The target is chaperone protein TorD.

Target sequence: MMQELKILNEKRAEIYWWLSSLFFKELSEQDIARYHSAEVRTFLSGLADEQSLNREVKHLVEALNRLQNRQDAQLELAADFCDLFLKSDRDSALPYASVYTDKGLLNGKPAQQMRELLGAHGVKVEQNLNEPEDHLAIQLDFLAHLAISANQIEHSAQLSSALQAQSDFISQHLLTWLPAFAERCTQFDAFGLYSAAARLALAFIQQDKHCLDELFQETH

Starting minibinder: MTREEVFIDYLARLYLAGEIGFEEAVERAYDSPAFYGDDLSPYASPREVIRSALRARVAELEEEARR

Predicted starting complex, target first:
Amino acid sequence: MMQELKILNEKRAEIYWWLSSLFFKELSEQDIARYHSAEVRTFLSGLADEQSLNREVKHLVEALNRLQNRQDAQLELAADFCDLFLKSDRDSALPYASVYTDKGLLNGKPAQQMRELLGAHGVKVEQNLNEPEDHLAIQLDFLAHLAISANQIEHSAQLSSALQAQSDFISQHLLTWLPAFAERCTQFDAFGLYSAAARLALAFIQQDKHCLDELFQETH
Amino acid sequence: MTREEVFIDYLARLYLAGEIGFEEAVERAYDSPAFYGDDLSPYASPREVIRSALRARVAELEEEARR
Repeated sequence: MMQELKILNEKRAEIYWWLSSLFFKELSEQDIARYHSAEVRTFLSGLADEQSLNREVKHLVEALNRLQNRQDAQLELAADFCDLFLKSDRDSALPYASVYTDKGLLNGKPAQQMRELLGAHGVKVEQNLNEPEDHLAIQLDFLAHLAISANQIEHSAQLSSALQAQSDFISQHLLTWLPAFAERCTQFDAFGLYSAAARLALAFIQQDKHCLDELFQETH
Repeated sequence: MTREEVFIDYLARLYLAGEIGFEEAVERAYDSPAFYGDDLSPYASPREVIRSALRARVAELEEEARR
């Protein structure tokens, strides 16, 4: 496997795991403090150099800046997380594919399909999230797993197939509902951190699918 | 496997293949965006938690190779 592709897949996996962490659970005070560190701000600055991501990274950074030096920063974000992602009412953006494809019902066909995909790849979901398998954080973690696992494939035909499977997963399991999810986050997240995160995730996923489709054409 | 376990497994395999050093693997995990939102441990430094996980995974993989 080309070293350049290995580096790309490592970066893709790390970004997907990072995005997953934003939707996985509330950020602690220690997490928020780390987001103010030079290390994380440098990472965000690097993401902002990508034209397709620039606007949403800037929104995310602006929201983070409004939290700096506030005693109530963790409480503000915890309330936003709860209101957007944990409450089942009209003013929420529940992060499950079934909610946007199965008329607002949890544990629909997307959840069953994810359970089958996870089983087929020998991936177990950590039960401390205690969520249906079509939860965004679980889907992003699965995609990260696929990306990093591709670096262990020696045969070019199997590698091409694995990259194709990642592009198919994006189109069939993420892009079917993420535009609507990001739109609801934008509508109902008054503070703006989680809506920026949702739009950033959508933009990164769209860019990643485009990249995968170009790589697949080059390996055929 | 959790996201931490998957990434630790990957780095452990790179180490065993001779592609990276052990402390290099620790620093890659520590510096990785994959860990930005995680509380690692109140009792040990983040690097010490990562080092322990890597050492354990390396030992597991070495045991599997002997069979």

Every structure and change in binding here is a prediction, not a measurement.

Problem: Does the Leu14→Phe + Ser32→Gly mutant improve binding to the target?

Solution: No, a large regression is predicted, and the parent sequence stays. Binder Leu14, in helix 1, only grazes target Glu10, while loop residue Ser32 hydrogen-bonds to target Glu14. The mutant cannot be placed reliably on TorD. Glycine removes the hydroxyl and may loosen the loop, and phenylalanine adds bulk, so either could be responsible.

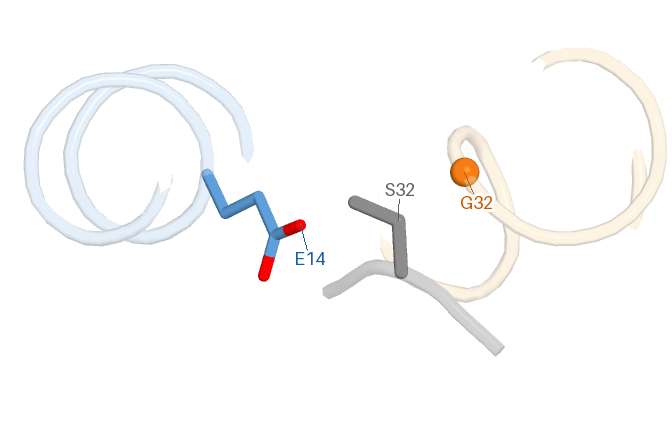
Ser32→Gly beside target Glu14, with the old side chain in gray, the new residue in orange and the target in blue. Each close-up shows one of several predicted models, with close polar atoms joined by dashes; the text follows the consensus of the predictions, so the two can differ.

Problem: Would Tyr10→Phe + Tyr36→Asp hurt how this binder sticks?

Solution: Yes, it is predicted to hurt badly, and the pair is dropped. Binder Tyr10, in helix 1, hydrogen-bonds to target Glu10 and Asn151 and rests against Ile148. Binder Tyr36, in a loop, nestles among target Trp18, Arg34, Val40 and Phe43. No convincing complex emerges for the mutant, perhaps because phenylalanine lacks the bonding hydroxyl, or because aspartate puts a charge against largely nonpolar surface.

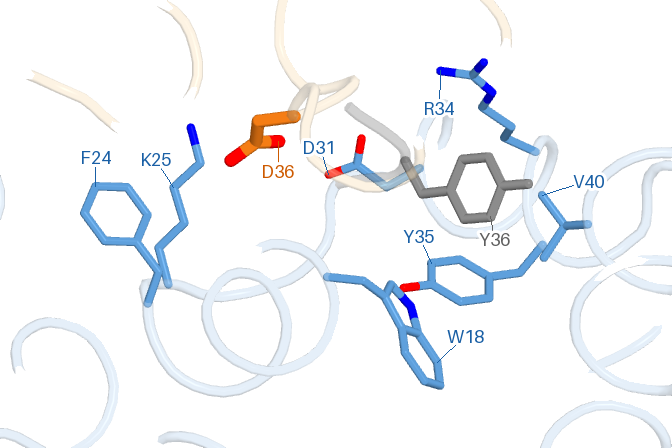
Tyr36→Asp, laid onto the parent's pose, with target residues including Trp18, Arg34 and Val40.

Problem: If the Glu4→Leu + Phe7→Arg mutant were made, would it lose grip?

Solution: Yes, its grip is expected to loosen, so neither mutation stays. Both sit in helix 1, where position 4 makes no lasting contact before or after. Like Phe7, Arg7 lies against target Glu14 and Trp17, and it adds a salt bridge to Glu14. However, binder Pro33 loses its packing with target Glu14, as does binder Tyr36 with target Trp18 and Phe43. Those losses may outweigh the new bridge.

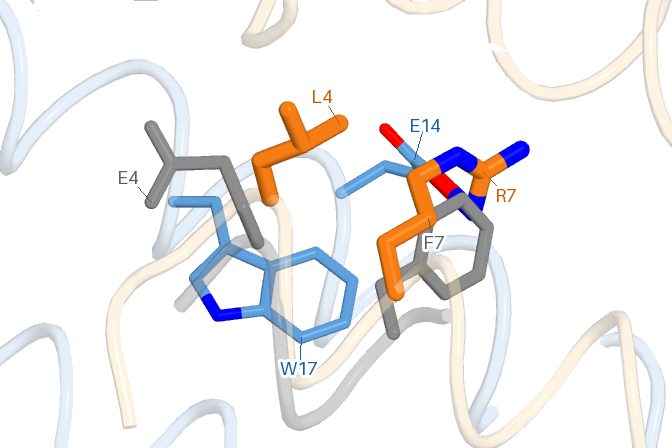
Glu4→Leu + Phe7→Arg, with target Glu14 and Trp17.

Problem: Thr2→Asn + Arg13→Lys: keep or toss, binding-wise?

Solution: Keep; predicted binding improves, and this mutant becomes the parent sequence. In the binder's opening loop, Asn2 leans on target Glu126 as threonine does. In helix 1, Lys13 brushes target Gln152 as arginine does. These unchanged contacts do not explain the gain.

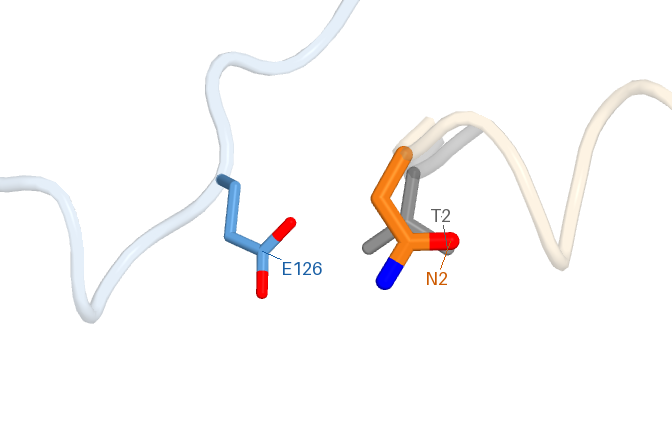
Thr2→Asn beside target Glu126.

Problem: Does Tyr10→Phe + Tyr36→Lys represent an improvement in binding?

Solution: No, it is a severe predicted regression and is discarded. Binder position 10 again loses the hydroxyl that bonds to target Glu10 and Asn151. Position 36 trades a ring lying against target Trp18, Arg34, Tyr35, Val40 and Phe43 for a flexible, positive chain. The mutant has no dependable bound structure. Both charges tried at position 36 come with Phe10, so neither tyrosine's contribution is isolated.

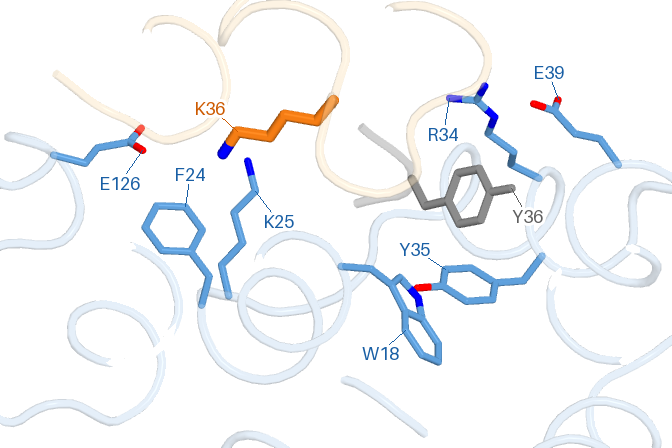
Tyr36→Lys, laid onto the parent's pose, with target residues including Trp18, Arg34 and Tyr35.

Problem: Would Leu14→Ala hurt how the binder sticks?

Solution: No, no real effect is predicted, and the parent sequence keeps leucine. Shortening this helix 1 side chain removes only a glancing touch on target Glu10, which suggests that the contact contributes little.

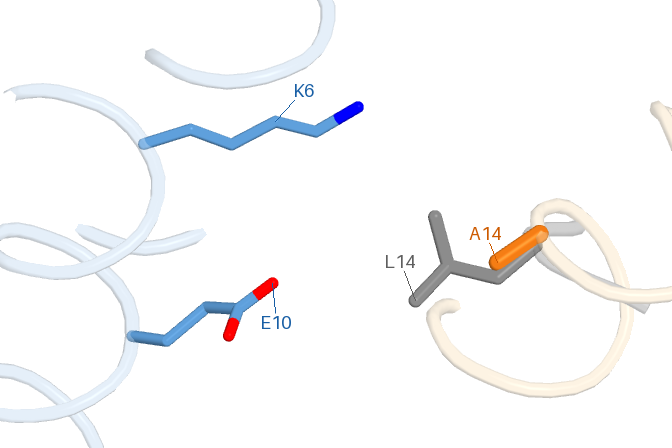
Leu14→Ala near target Lys6 and Glu10.

Problem: Would a Phe7→Leu mutant lose grip on the target?

Solution: No, its modelled grip tightens, and Leu7 joins the parent sequence. This helix 1 residue still presses on target Trp17 but leaves Glu14. Binder Arg3 gains packing with target Asp141, and binder Tyr10 with target Gln152, while binder Met1 shifts its backbone hydrogen bond from target Lys124 to Gly122. Binder Tyr30 loses a backbone hydrogen bond to target Arg34, and binder Pro33 parts from target Phe43. The smaller hydrophobic side chain may let the helix settle more favorably.

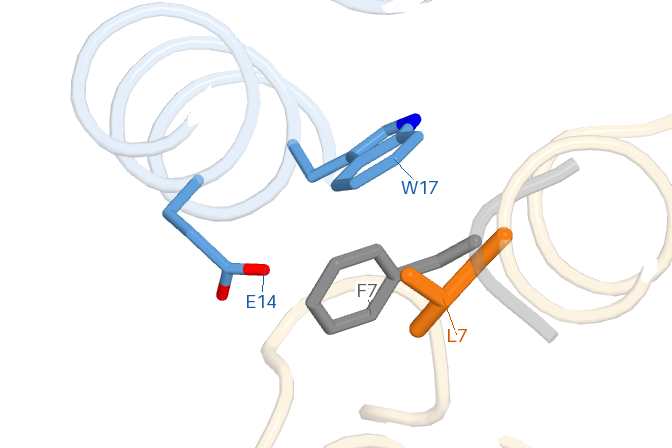
Phe7→Leu beside target Glu14 and Trp17.

Problem: Asn2→Thr + Glu4→Gln: keep or toss?

Solution: Either; computed binding is about the same, so the parent sequence stands. Loop residue Asn2 now has no persistent partner, and threonine only skims target Lys124. Binder position 4 has no stable contact as glutamate or glutamine, which may be why its charge seems unimportant.

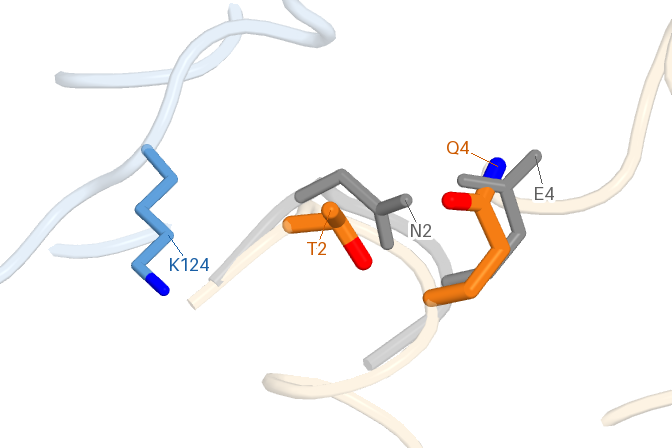
Asn2→Thr + Glu4→Gln, with target Lys124.

Problem: Does Asn2→Thr alone improve binding?

Solution: No, predicted binding is neither better nor worse, and Asn2 stays. Threonine settles against target Glu126, where asparagine currently has no lasting contact, but that extra packing appears to add little.

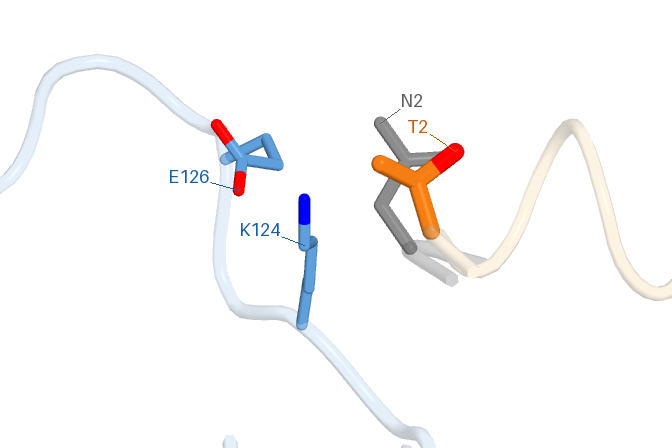
Asn2→Thr near target Lys124 and Glu126.

Problem: Would Lys13→Arg hurt the binder's hold?

Solution: No, it is expected to make little difference, and Lys13 remains. Arginine keeps the positive charge in helix 1 and turns a light touch on target Gln152 into fuller packing. Thus neither half of Thr2→Asn + Arg13→Lys matters much when reversed alone in the Leu7 parent sequence.

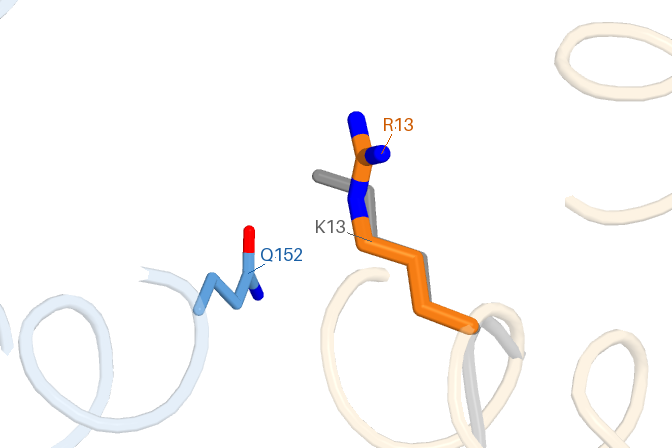
Lys13→Arg beside target Gln152.

Problem: If Leu7→Ala + Ala34→Gln were made, would the binder lose grip?

Solution: Yes, its predicted grip loosens greatly, and the pair is rejected. Binder Leu7, from helix 1, and Ala34, from a loop, both lie against target Trp17. The mutant has no trustworthy placement. Alanine may be too short to reach that ring, or glutamine too large and polar to fit beside it.

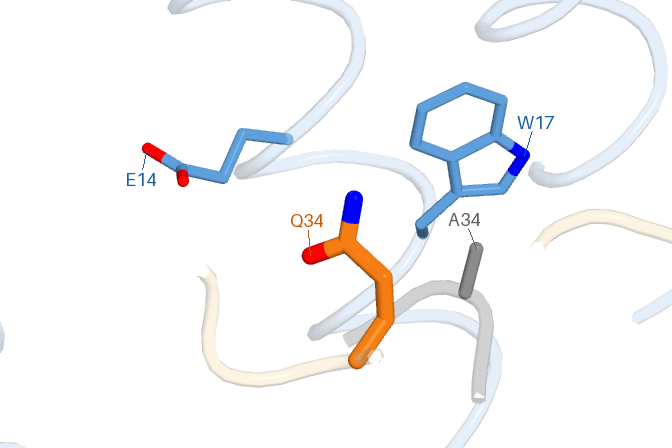
Ala34→Gln near target Glu14 and Trp17.

Problem: Arg3→Tyr + Ser32→Glu: keep or toss, binding-wise?

Solution: Toss; predicted binding worsens sharply. Binder Arg3, in helix 1, rests on target Trp17 and forms a salt bridge with Asp141, while loop residue Ser32 now just brushes target Glu14 and Trp17. How the mutant would sit is uncertain. Tyrosine cannot supply the salt bridge, and the new glutamate may repel target Glu14.

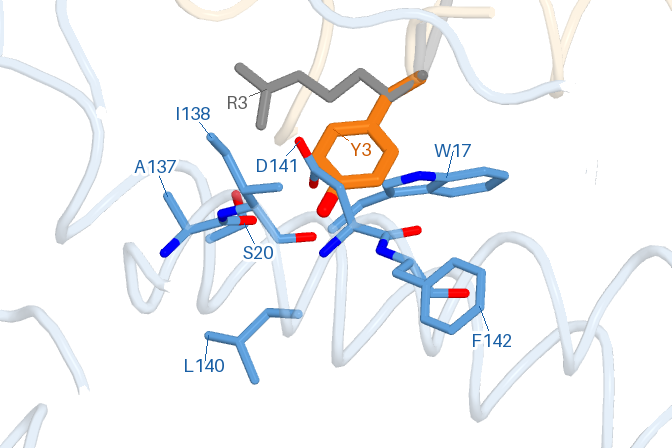
Arg3→Tyr, laid onto the parent's pose, with target residues including Trp17, Ser20 and Asp141.

Problem: Is Arg3→Gly + Pro33→Ile an improvement in binding?

Solution: No, a large regression is computed, leaving the parent sequence unchanged. Glycine removes the side chain that meets target Trp17 and Asp141. Isoleucine replaces a rigid loop proline tucked against target Glu14, Trp17 and Trp18. No reliable complex results, and lost contacts or a more flexible backbone at either site could be the cause.

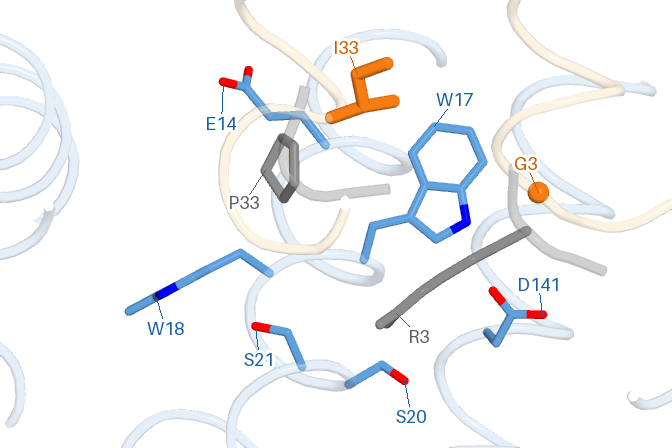
Arg3→Gly + Pro33→Ile, with target residues including Glu14, Trp17, Trp18 and Asp141.

Problem: Would Pro33→Phe hurt how this binder sticks?

Solution: Yes, it is predicted to hurt, so proline stays. Phenylalanine keeps none of proline's packing with target Glu14, Trp17 and Trp18, and the loop's other contacts shift. Binder Ala34 trades packing with target Trp17 for a backbone hydrogen bond to target Arg34, and binder Phe35 reaches target Trp18 and Val40. Meanwhile, binder Tyr36 leaves target Arg34, and binder Gly37 loses its backbone bond to target Lys25. Proline probably helps shape the whole loop.

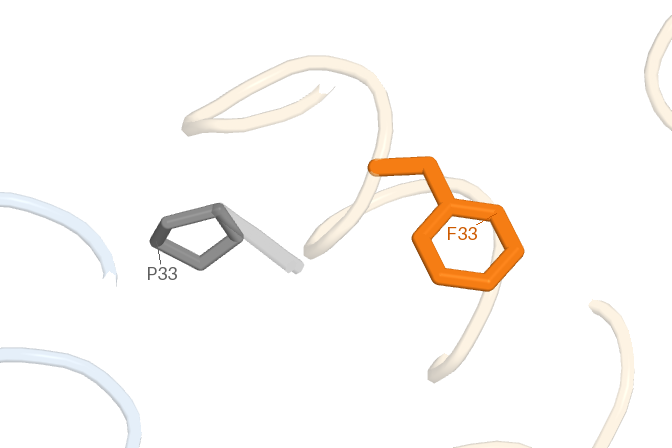
Pro33→Phe, with the parent laid onto the mutant's pose and no target residue near enough to draw.

Problem: Would a Val6→His mutant lose grip?

Solution: Yes, its modelled grip loosens greatly, and Val6 is retained. Both side chains reach from helix 1 to target Trp17 and His145. With histidine, however, binder Arg3 loses packing with target Asp141 and gains Ser21, binder Pro33 exchanges target Trp17 for Phe43, and binder Met1's backbone bond returns from target Gly122 to Lys124. The larger, more polar ring may push the binder into a poorer fit.

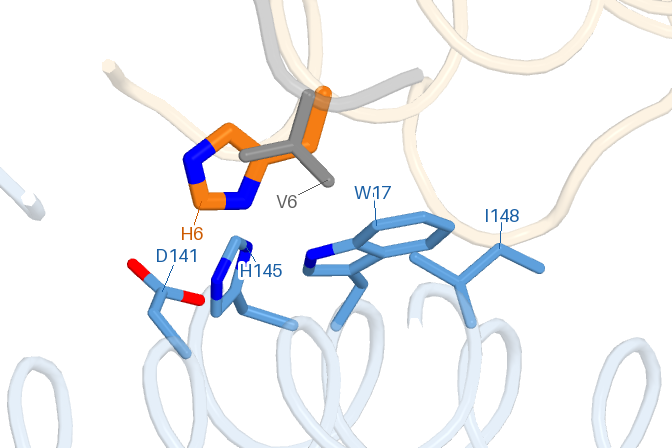
Val6→His among target Trp17, Asp141, His145 and Ile148.

The best design carries Thr2→Asn + Phe7→Leu + Arg13→Lys. Its interface is confidently modelled, and its predicted binding is far better than the starting design's.

Final sequence: MNREEVLIDYLAKLYLAGEIGFEEAVERAYDSPAFYGDDLSPYASPREVIRSALRARVAELEEEARR

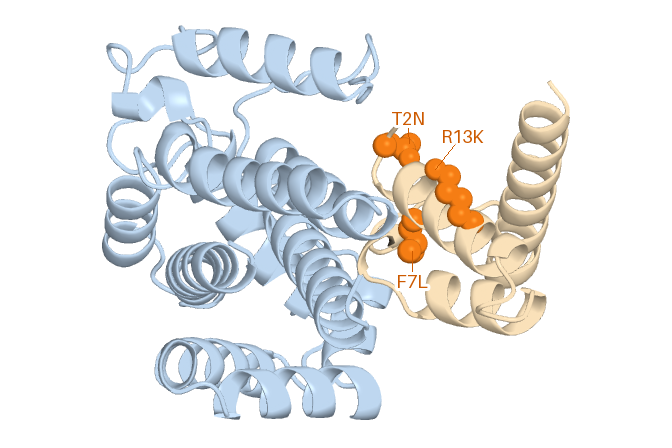
The final complex, with TorD pale blue, the binder pale orange and side chains that differ from the start as orange spheres.

The predictions favor a binder that surrounds target Trp17 using helix 1 and the loop after helix 2. On the helix, they favor arginine at position 3 to pair with target Asp141, compact valine at 6, and leucine over phenylalanine at 7. In the loop, they favor proline at 33. Paired mutations suggest, less firmly, keeping small Ala34, aromatic Tyr36 against target Trp18, and Tyr10's hydroxyl for target Glu10 and Asn151; the case for Arg3 also rests on pairs.

Binder Glu19, Arg28 and Asp39 form modelled salt bridges with target Lys6, Glu10 and Lys25 respectively, though no mutant tests them. Binder positions 2, 4, 13 and 14 appear to tolerate modest changes. The predictions argue against large rings at positions 6 and 33, and warn against gaining a salt bridge at the expense of packing around TorD's tryptophans.